# Nanobody variants against a HEPN domain protein

The target was a HEPN domain protein, or possibly one domain of it: MMAVKPDLEEFEESYRSARMYHHRAQQFLSGGQHFSVVFNVASVALENYLIALCYLHGVDPGNHNYTCLMDAVETVIEVPLELNQEIRSLDFIFGICSLENYYHGTPELSDSTRVLSMCDQIQKLIDPTKRG

The starting binder was a 122-residue nanobody (VHH): DVQLVESGGGSVQAGGSLRLSCAASGRTSNIYVMAWFRQAPGKEREFVVAIPLPTGKISYADSVKGRFTISVDNAKDTVYLQMNSLKPEDTAVYYCAARVYNRRRKSSSTYWGLGTQVTVSS

Predicted structure:
Amino acid sequence: MMAVKPDLEEFEESYRSARMYHHRAQQFLSGGQHFSVVFNVASVALENYLIALCYLHGVDPGNHNYTCLMDAVETVIEVPLELNQEIRSLDFIFGICSLENYYHGTPELSDSTRVLSMCDQIQKLIDPTKRG
Amino acid sequence: DVQLVESGGGSVQAGGSLRLSCAASGRTSNIYVMAWFRQAPGKEREFVVAIPLPTGKISYADSVKGRFTISVDNAKDTVYLQMNSLKPEDTAVYYCAARVYNRRRKSSSTYWGLGTQVTVSS
């Protein structure tokens, strides 16, 4: 089996960006920002976490929609099924980086907190010493 | 494969109600989102409502909030769309959609029904 070499430079950049946006989304949530702003920033964080996870395992993230990112991640690691399905639903329902040509749904507060929970869970897959 | 069959479409006066059904069959255990979309002639397909099956957290398009309600009968693998206070701009072909992920095949796909016509007259 050919060993897949991590792209550590791209990993570090993507992981730093993911953590920055993740923290920013949490600050916006606690500061009372509109949940659509929290959702958008948390979604960027999640995208970057998935990109970082790909680079950590030497996989090209390809297109940055969540379906493509999860397809790439699942070639190298097994994500818990419910988390996998929840992340994949984001581009289908809300159109985040979607390639499909249709008008999408609008997030609510509970959607924003769900994306933040997804960020927490993916971060643990990258660095299992982190507390959830 | 998943097959989706819509029913319940028809013609109604503005202010009226209709109830659409979508029966899913085949390999339904891999479905993780059920949704309704609609398409009027000459327009792009439009998201109406979706329900992620693991969480049950429903998302509605703004244009239908408060008027449309999705529900699921898991025992019959059937999804319903109750449409109240219908307006002429709701006129469209309504499509049921199922989002499927099969971990063993590492594949994601969307299955669409053939659609059911809803016509709302002034």

The site on the target included a helical surface running from Thr67 to Phe94, with acidic, polar and hydrophobic side chains, along with the loop from Glu100 to Glu108 and the helix beyond it. Residues are numbered sequentially along each chain, not by an antibody scheme.

All structures and outcomes here were computed, and none was checked by experiment. Each variant was built on the best design so far, the incumbent, and compared with it.

## V33W

In the binder's CDR1, Val33 rested against the target's Ser89 and Phe92. Per the model, V33W probably lowered affinity. The variant had no reliable docked position, perhaps because an indole was too large for a space that suited valine.

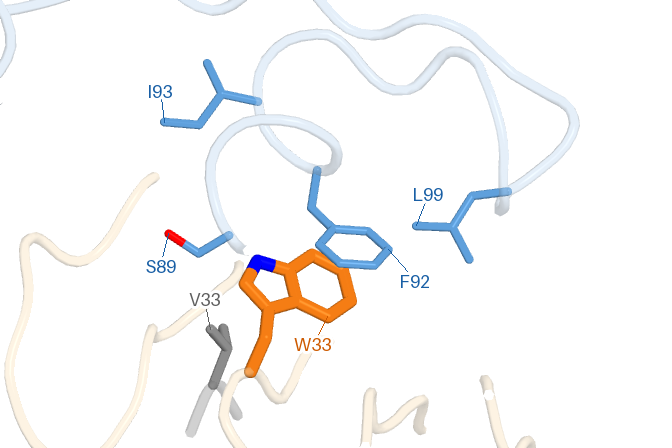
V33W is shown near the target's Ser89, Phe92 and Ile93, with the old side chain gray, the new one orange and target residues blue. Dashes in these pictures mark polar contacts in a single prediction; some don't hold up in repeat predictions, and the text doesn't count them.

## Y32W and K106N

Tyr32 in CDR1 lay against the target's Gln85, Arg88 and Ser89, while Lys106 in CDR3 hydrogen-bonded to the backbone of the target's Glu74. The variant with Y32W and K106N was predicted to bind more loosely than the incumbent. Its placement was uncertain. Tryptophan may have crowded the helix, or asparagine may have been too short to reach it.

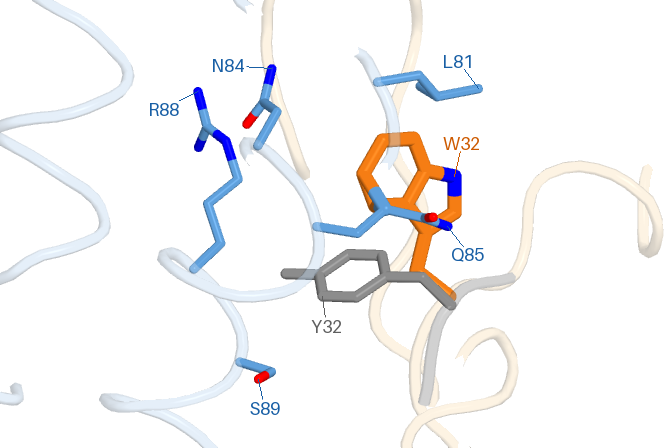
Y32W is shown with the target's Gln85, Arg88 and Ser89.

## S108F and T110S

In CDR3, Ser108 hydrogen-bonded to the target's Arg88, and Thr110 only grazed its Phe92 and Glu100. Introduced together, S108F and T110S were a predicted setback for binding. No dependable complex emerged. Phenylalanine's side chain cannot accept the hydrogen bond that serine's did, a plausible cost, though the replacements were not separated.

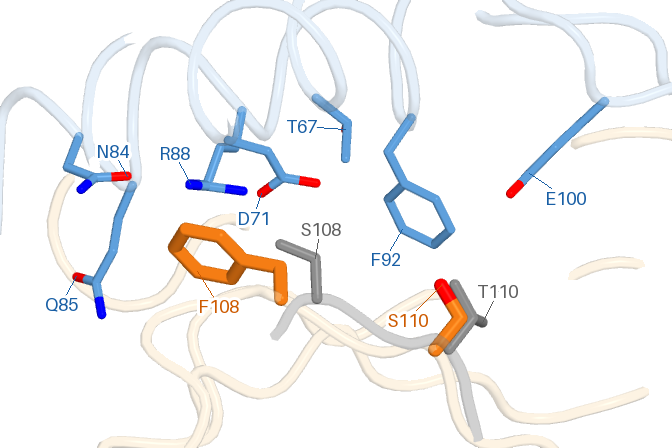
S108F and T110S are laid onto the earlier design's pose, near the target's Asp71, Arg88, Phe92 and Glu100.

## Y101Q and R103M

The binder's Tyr101, in CDR3, hydrogen-bonded to the target's Glu74 and lay against its Leu81, Asn84 and Arg88. Nearby, Arg103 formed salt bridges with the target's Glu74 and Glu78, touched its Leu81 and hydrogen-bonded to its Val79 backbone. For target binding, Y101Q with R103M was computed to be unfavorable. The model could not place this variant with confidence. It had given up both an aromatic ring and a positive charge, and either could have mattered.

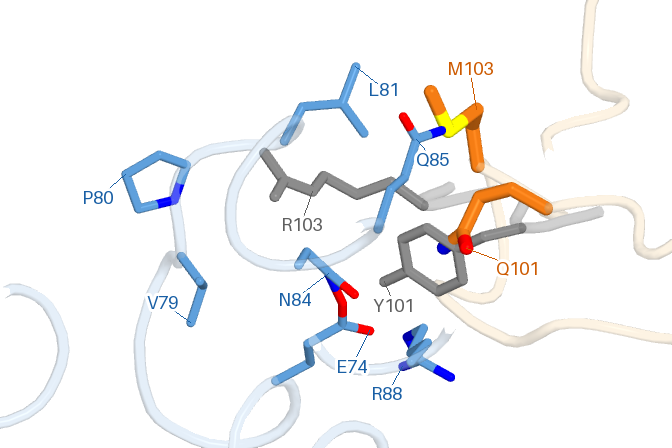
Y101Q and R103M are shown with the target's Glu74, Val79, Leu81 and Arg88.

## A35T and Y101Q

Ala35 in CDR1 touched the target's Phe92, and Tyr101 spanned the target surface from Glu74 to Arg88. With A35T and Y101Q, predicted affinity decreased. The binding geometry was again unresolved. Two setbacks sharing Gln101 cast suspicion on the loss of the ring, although threonine might also have crowded the target's Phe92.

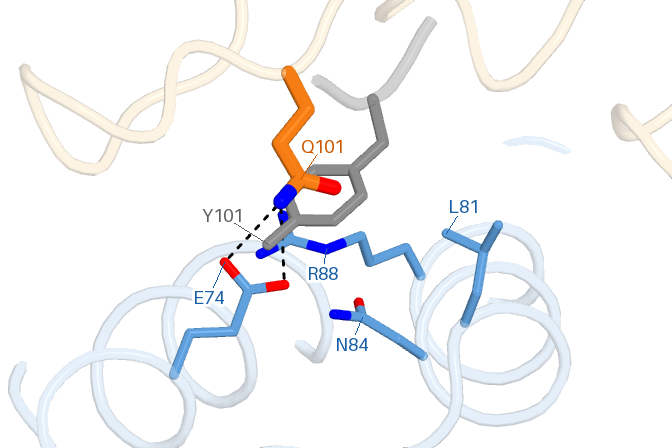
Y101Q is shown with the target's Glu74, Leu81, Asn84 and Arg88.

## Y101F and R103H

The binder's Tyr101 and Arg103 both made polar contacts with the target's Glu74. Per the model, Y101F with R103H probably weakened binding. No trustworthy arrangement was found, so keeping a ring at 101 was not enough in this pairing. Phenylalanine lacks the hydroxyl, and the shorter, mostly neutral histidine was probably a poor substitute beside the target's glutamates.

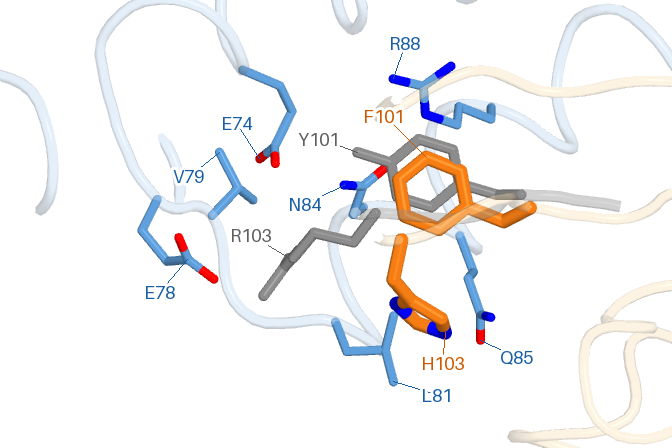
Y101F and R103H are shown with the target's Glu74, Glu78, Val79 and Leu81.

## P52A and Y101W

Pro52 in CDR2 sat against the target's Ile93, while Tyr101 contacted its Glu74, Leu81, Asn84 and Arg88. The variant with P52A and Y101W was predicted to bind far more tightly and became the incumbent.

Ala52 kept the contact with the target's Ile93. Trp101 lay against the target's Glu74, Asn84 and Arg88, without tyrosine's hydrogen bond. In CDR2, Ala50, Pro54 and Thr55 gained contacts with the target's Phe92, Glu86 and Arg114, respectively. Arg99 in CDR3 lost its hydrogen bond to the target's Thr67, and Arg103 its salt bridge to the target's Glu78. The broad indole may have covered the helical surface better, or alanine may have let CDR2 settle; neither was tested alone.

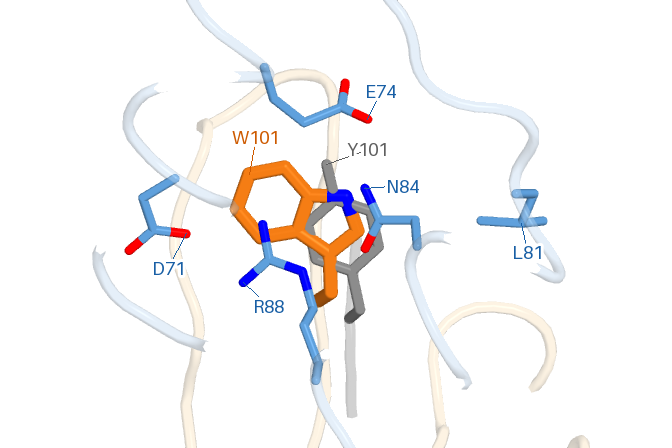
Y101W is shown with the target's Glu74, Asn84 and Arg88.

## N30G and P54V

Asn30 in CDR1 only brushed the target's Gln85, and Pro54 rested on its Gln85 and Glu86. Introduced into this binder, N30G and P54V were predicted to be neutral for binding, and neither was kept. Gly30 remained marginal, while Val54 added a contact with the target's Glu82. Exchanging one small nonpolar residue for another against these polar side chains apparently offered little.

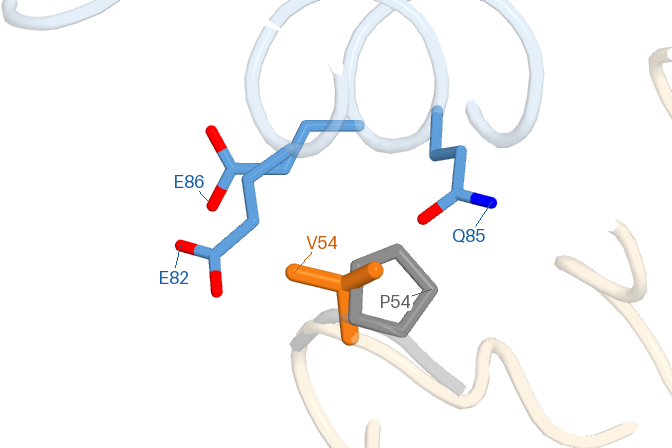
P54V is shown with the target's Glu82, Gln85 and Glu86.

## T110K

In the incumbent, Thr110 had no steady contact with the target. T110K was computed to be favorable for binding and was carried forward.

Lys110 formed a salt bridge with the target's Glu100, as did the binder's Arg99. Tyr32 gained a contact with the target's Phe92, while the binder's Ala35, Phe37 and Ala50 lost their packing against it. As the sole replacement, lysine accounted for the gain, probably by bringing a positive charge to an acid that threonine could hardly reach.

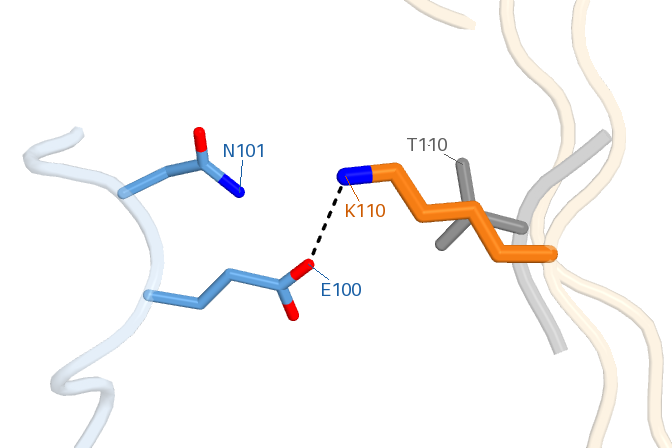
T110K is shown with the target's Glu100 and Asn101.

## A52Y

The binder's Ala52 lay against the target's Ile93. The A52Y variant's predicted affinity decreased sharply, and it had no convincing docked structure. Proline and alanine had both fitted here, which suggested too little room for a phenol ring.

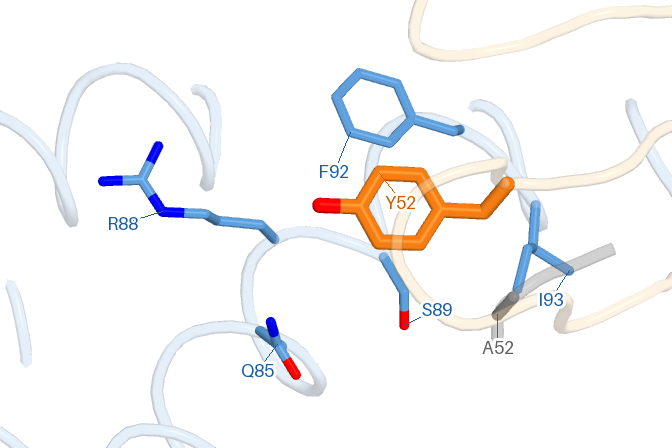
A52Y is shown with the target's Ser89, Phe92 and Ile93.

## S29F and Y32F

In CDR1, Ser29 made only glancing contact with the target's Gln85, while Tyr32 covered its Gln85, Arg88, Ser89 and Phe92. Per the model, S29F with Y32F probably left affinity about the same, so the incumbent stayed. The binder's Phe29 made a backbone hydrogen bond to the target's Gln85, and Phe32 kept tyrosine's packing partners. The hydroxyl at 32 therefore seemed dispensable.

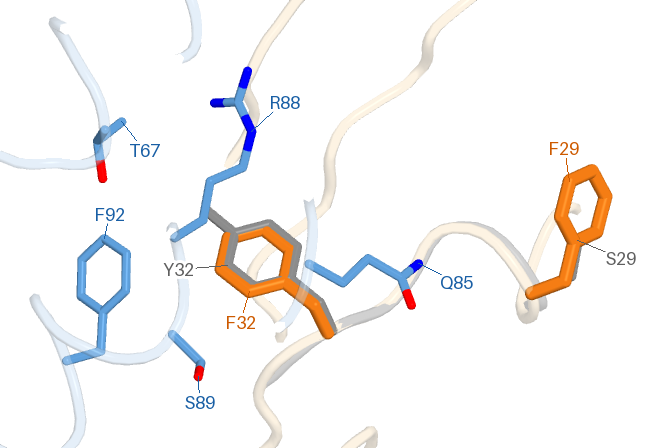
S29F and Y32F are shown with the target's Gln85, Arg88, Ser89 and Phe92.

## A50F

Ala50 in CDR2 lay just within reach of the target's Phe92 and Ile93. A50F was predicted to bind far more loosely than the incumbent. The new ring did pack against the target's Phe92, so the contacts did not explain the loss. Its bulk may have disturbed the surrounding fit.

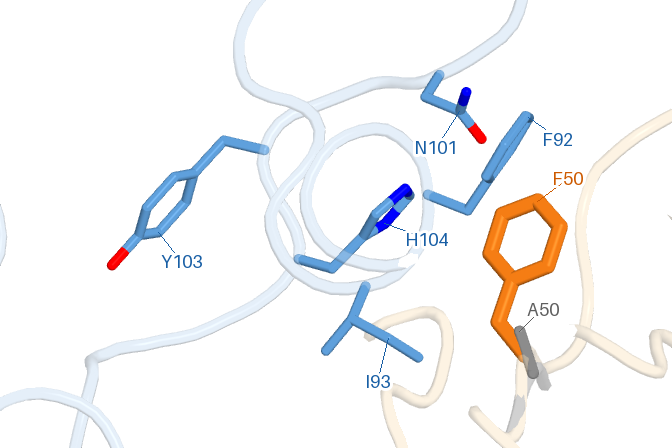
A50F is shown with the target's Phe92, Ile93 and Tyr103.

## P54Y and R103K

The binder's Pro54 touched the target's Gln85 and Glu86. Arg103 held a salt bridge to the target's Glu74, contact with its Glu78 and a hydrogen bond to its Val79 backbone. Together, P54Y and R103K were a large predicted setback for binding.

Tyr54 touched the target's Glu82 and hydrogen-bonded to its Gln85 but no longer packed on its Glu86. Lys103 kept only the Glu78 contact, and the binder's Lys106 took over the salt bridge to Glu74. Charge alone may not replace arginine's guanidinium, which can engage an acid and a backbone carbonyl at once, though Tyr54 could also have contributed.

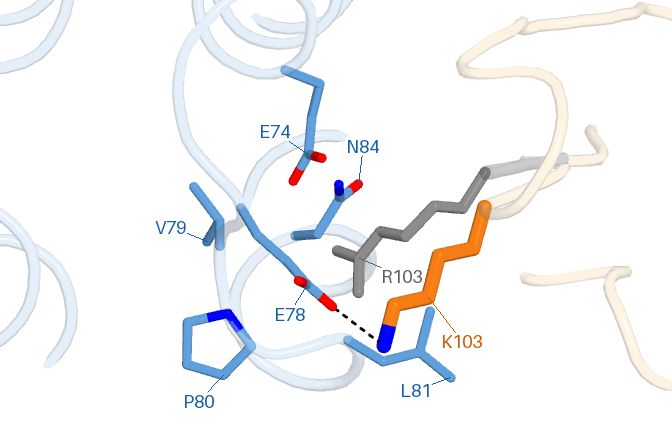
R103K is shown with the target's Glu74, Glu78 and Val79.

## I31E

Ile31 in CDR1 scarcely reached the target's Gln85. I31E was computed to be strongly unfavorable for binding. The complex became uncertain, which so slight a contact could not explain. Isoleucine may have supported the loop's shape, or the new charge may have been unwelcome near an acidic helix.

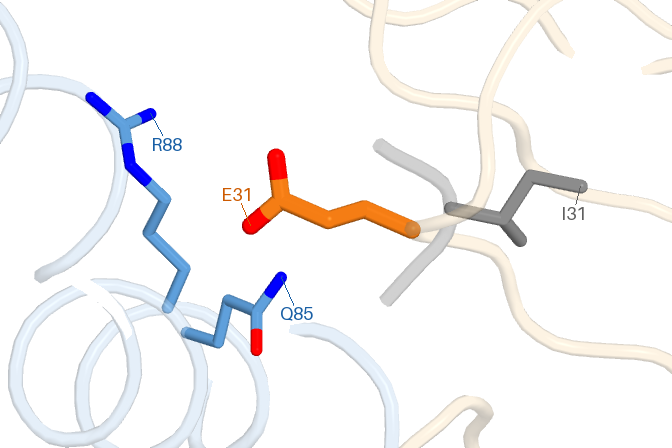
I31E is shown with the target's Gln85 and Arg88.

## Y32L and R99K

Tyr32 lay across the target's helix from Gln85 to Phe92. The binder's Arg99 also touched Phe92 and formed a salt bridge with the target's Glu100. With Y32L and R99K, predicted affinity fell steeply, and no credible binding mode remained. Leucine lacks a flat ring and lysine a flat guanidinium, so either could have weakened packing around the target's Phe92.

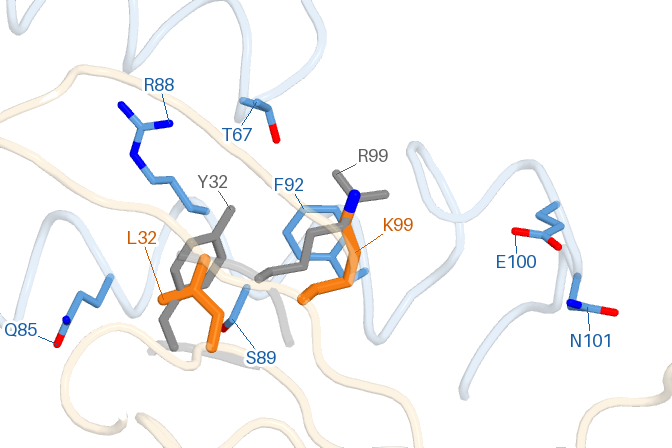
Y32L and R99K are shown with the target's Arg88, Phe92 and Glu100.

## S29P and S108D

Ser29 sat at the edge of the interface by the target's Gln85, and Ser108 now hydrogen-bonded to its Asp71 and Arg88. Per the model, S29P with S108D probably boosted affinity, and this variant became the incumbent.

Pro29 remained peripheral. Asp108 formed a salt bridge with the target's Arg88, though it also came close to the like charge of its Asp71. The ion pair may have outweighed that repulsion, or proline may have stiffened CDR1.

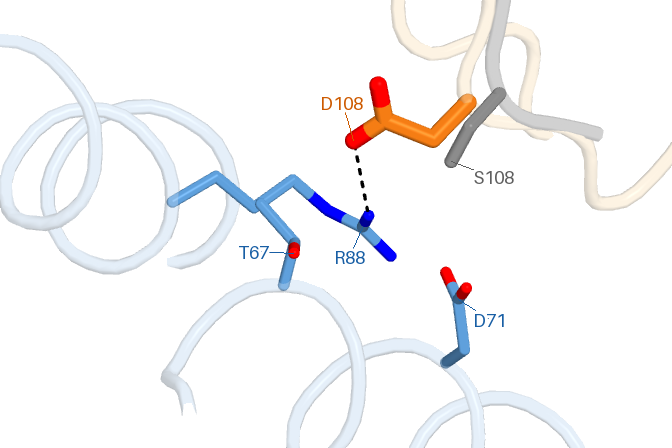
S108D is shown with the target's Thr67, Asp71 and Arg88.

## S59I and R103M

Ser59 in CDR2 touched the target's Ile93, and Arg103 engaged its Glu74, Glu78 and Val79 backbone. The variant with S59I and R103M was predicted to bind much more loosely than the incumbent.

Ile59 added contacts with the target's Tyr103 and Gly105. The binder's Met103 lay against the target's Glu78 and Leu81 but lost arginine's polar bonds, and Lys106 again paired with the target's Glu74. Every variant lacking Arg103 had fared worse, which pointed to that residue, although each carried a second replacement.

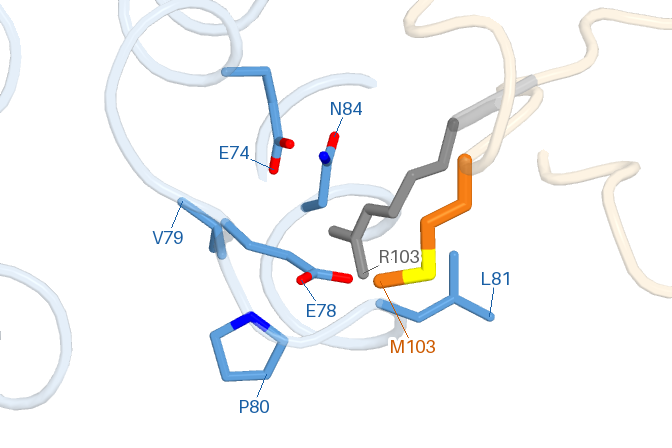
R103M is shown with the target's Glu74, Glu78, Val79 and Leu81.

## The resulting design

The best design overall carried S29P, P52A, Y101W, S108D and T110K: DVQLVESGGGSVQAGGSLRLSCAASGRTPNIYVMAWFRQAPGKEREFVVAIALPTGKISYADSVKGRFTISVDNAKDTVYLQMNSLKPEDTAVYYCAARVWNRRRKSDSKYWGLGTQVTVSS

It was predicted to bind far better than the start, with a confidently modelled interface.

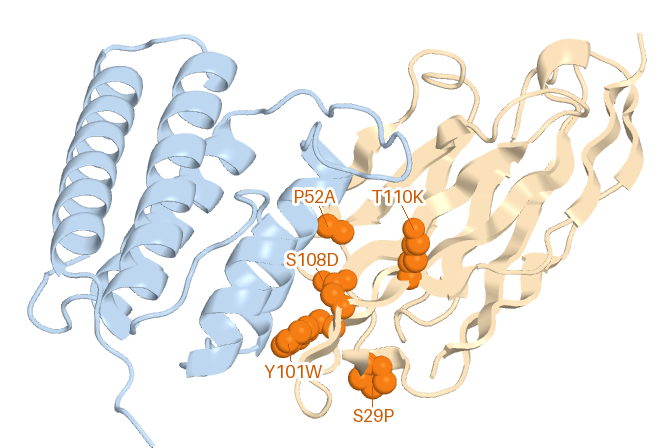
The whole final complex is shown with the target pale blue, the binder pale orange and the side chains that differ from the start as orange spheres.

## What the target wants from a binder

The predictions favored compact residues facing the target's Ser89, Phe92 and Ile93: valine at binder position 33 and alanine at 50 and 52. Large aromatics at each were setbacks. Rings suited other positions, with tyrosine or phenylalanine at 32 and tryptophan at 101 flanking the target's Arg88.

They also favored matched charges: the binder's Arg103 at the target's Glu74 and Val79 backbone, Lys110 at its Glu100 and, less certainly, Asp108 at its Arg88. Of the retained replacements, only T110K was tested alone. The binder's Arg99 packed on the target's Phe92 and looked worth keeping. Untested support came from the binder's Lys57, paired with the target's Glu108 and Asp111, and from framework Phe37 and Phe47 against the target's Tyr102.

The predictions argued against glutamate at binder position 31 and, more tentatively, against replacing Arg103. Extra contacts were no guarantee of better predicted binding, especially when they came with added bulk or the loss of polar bonds.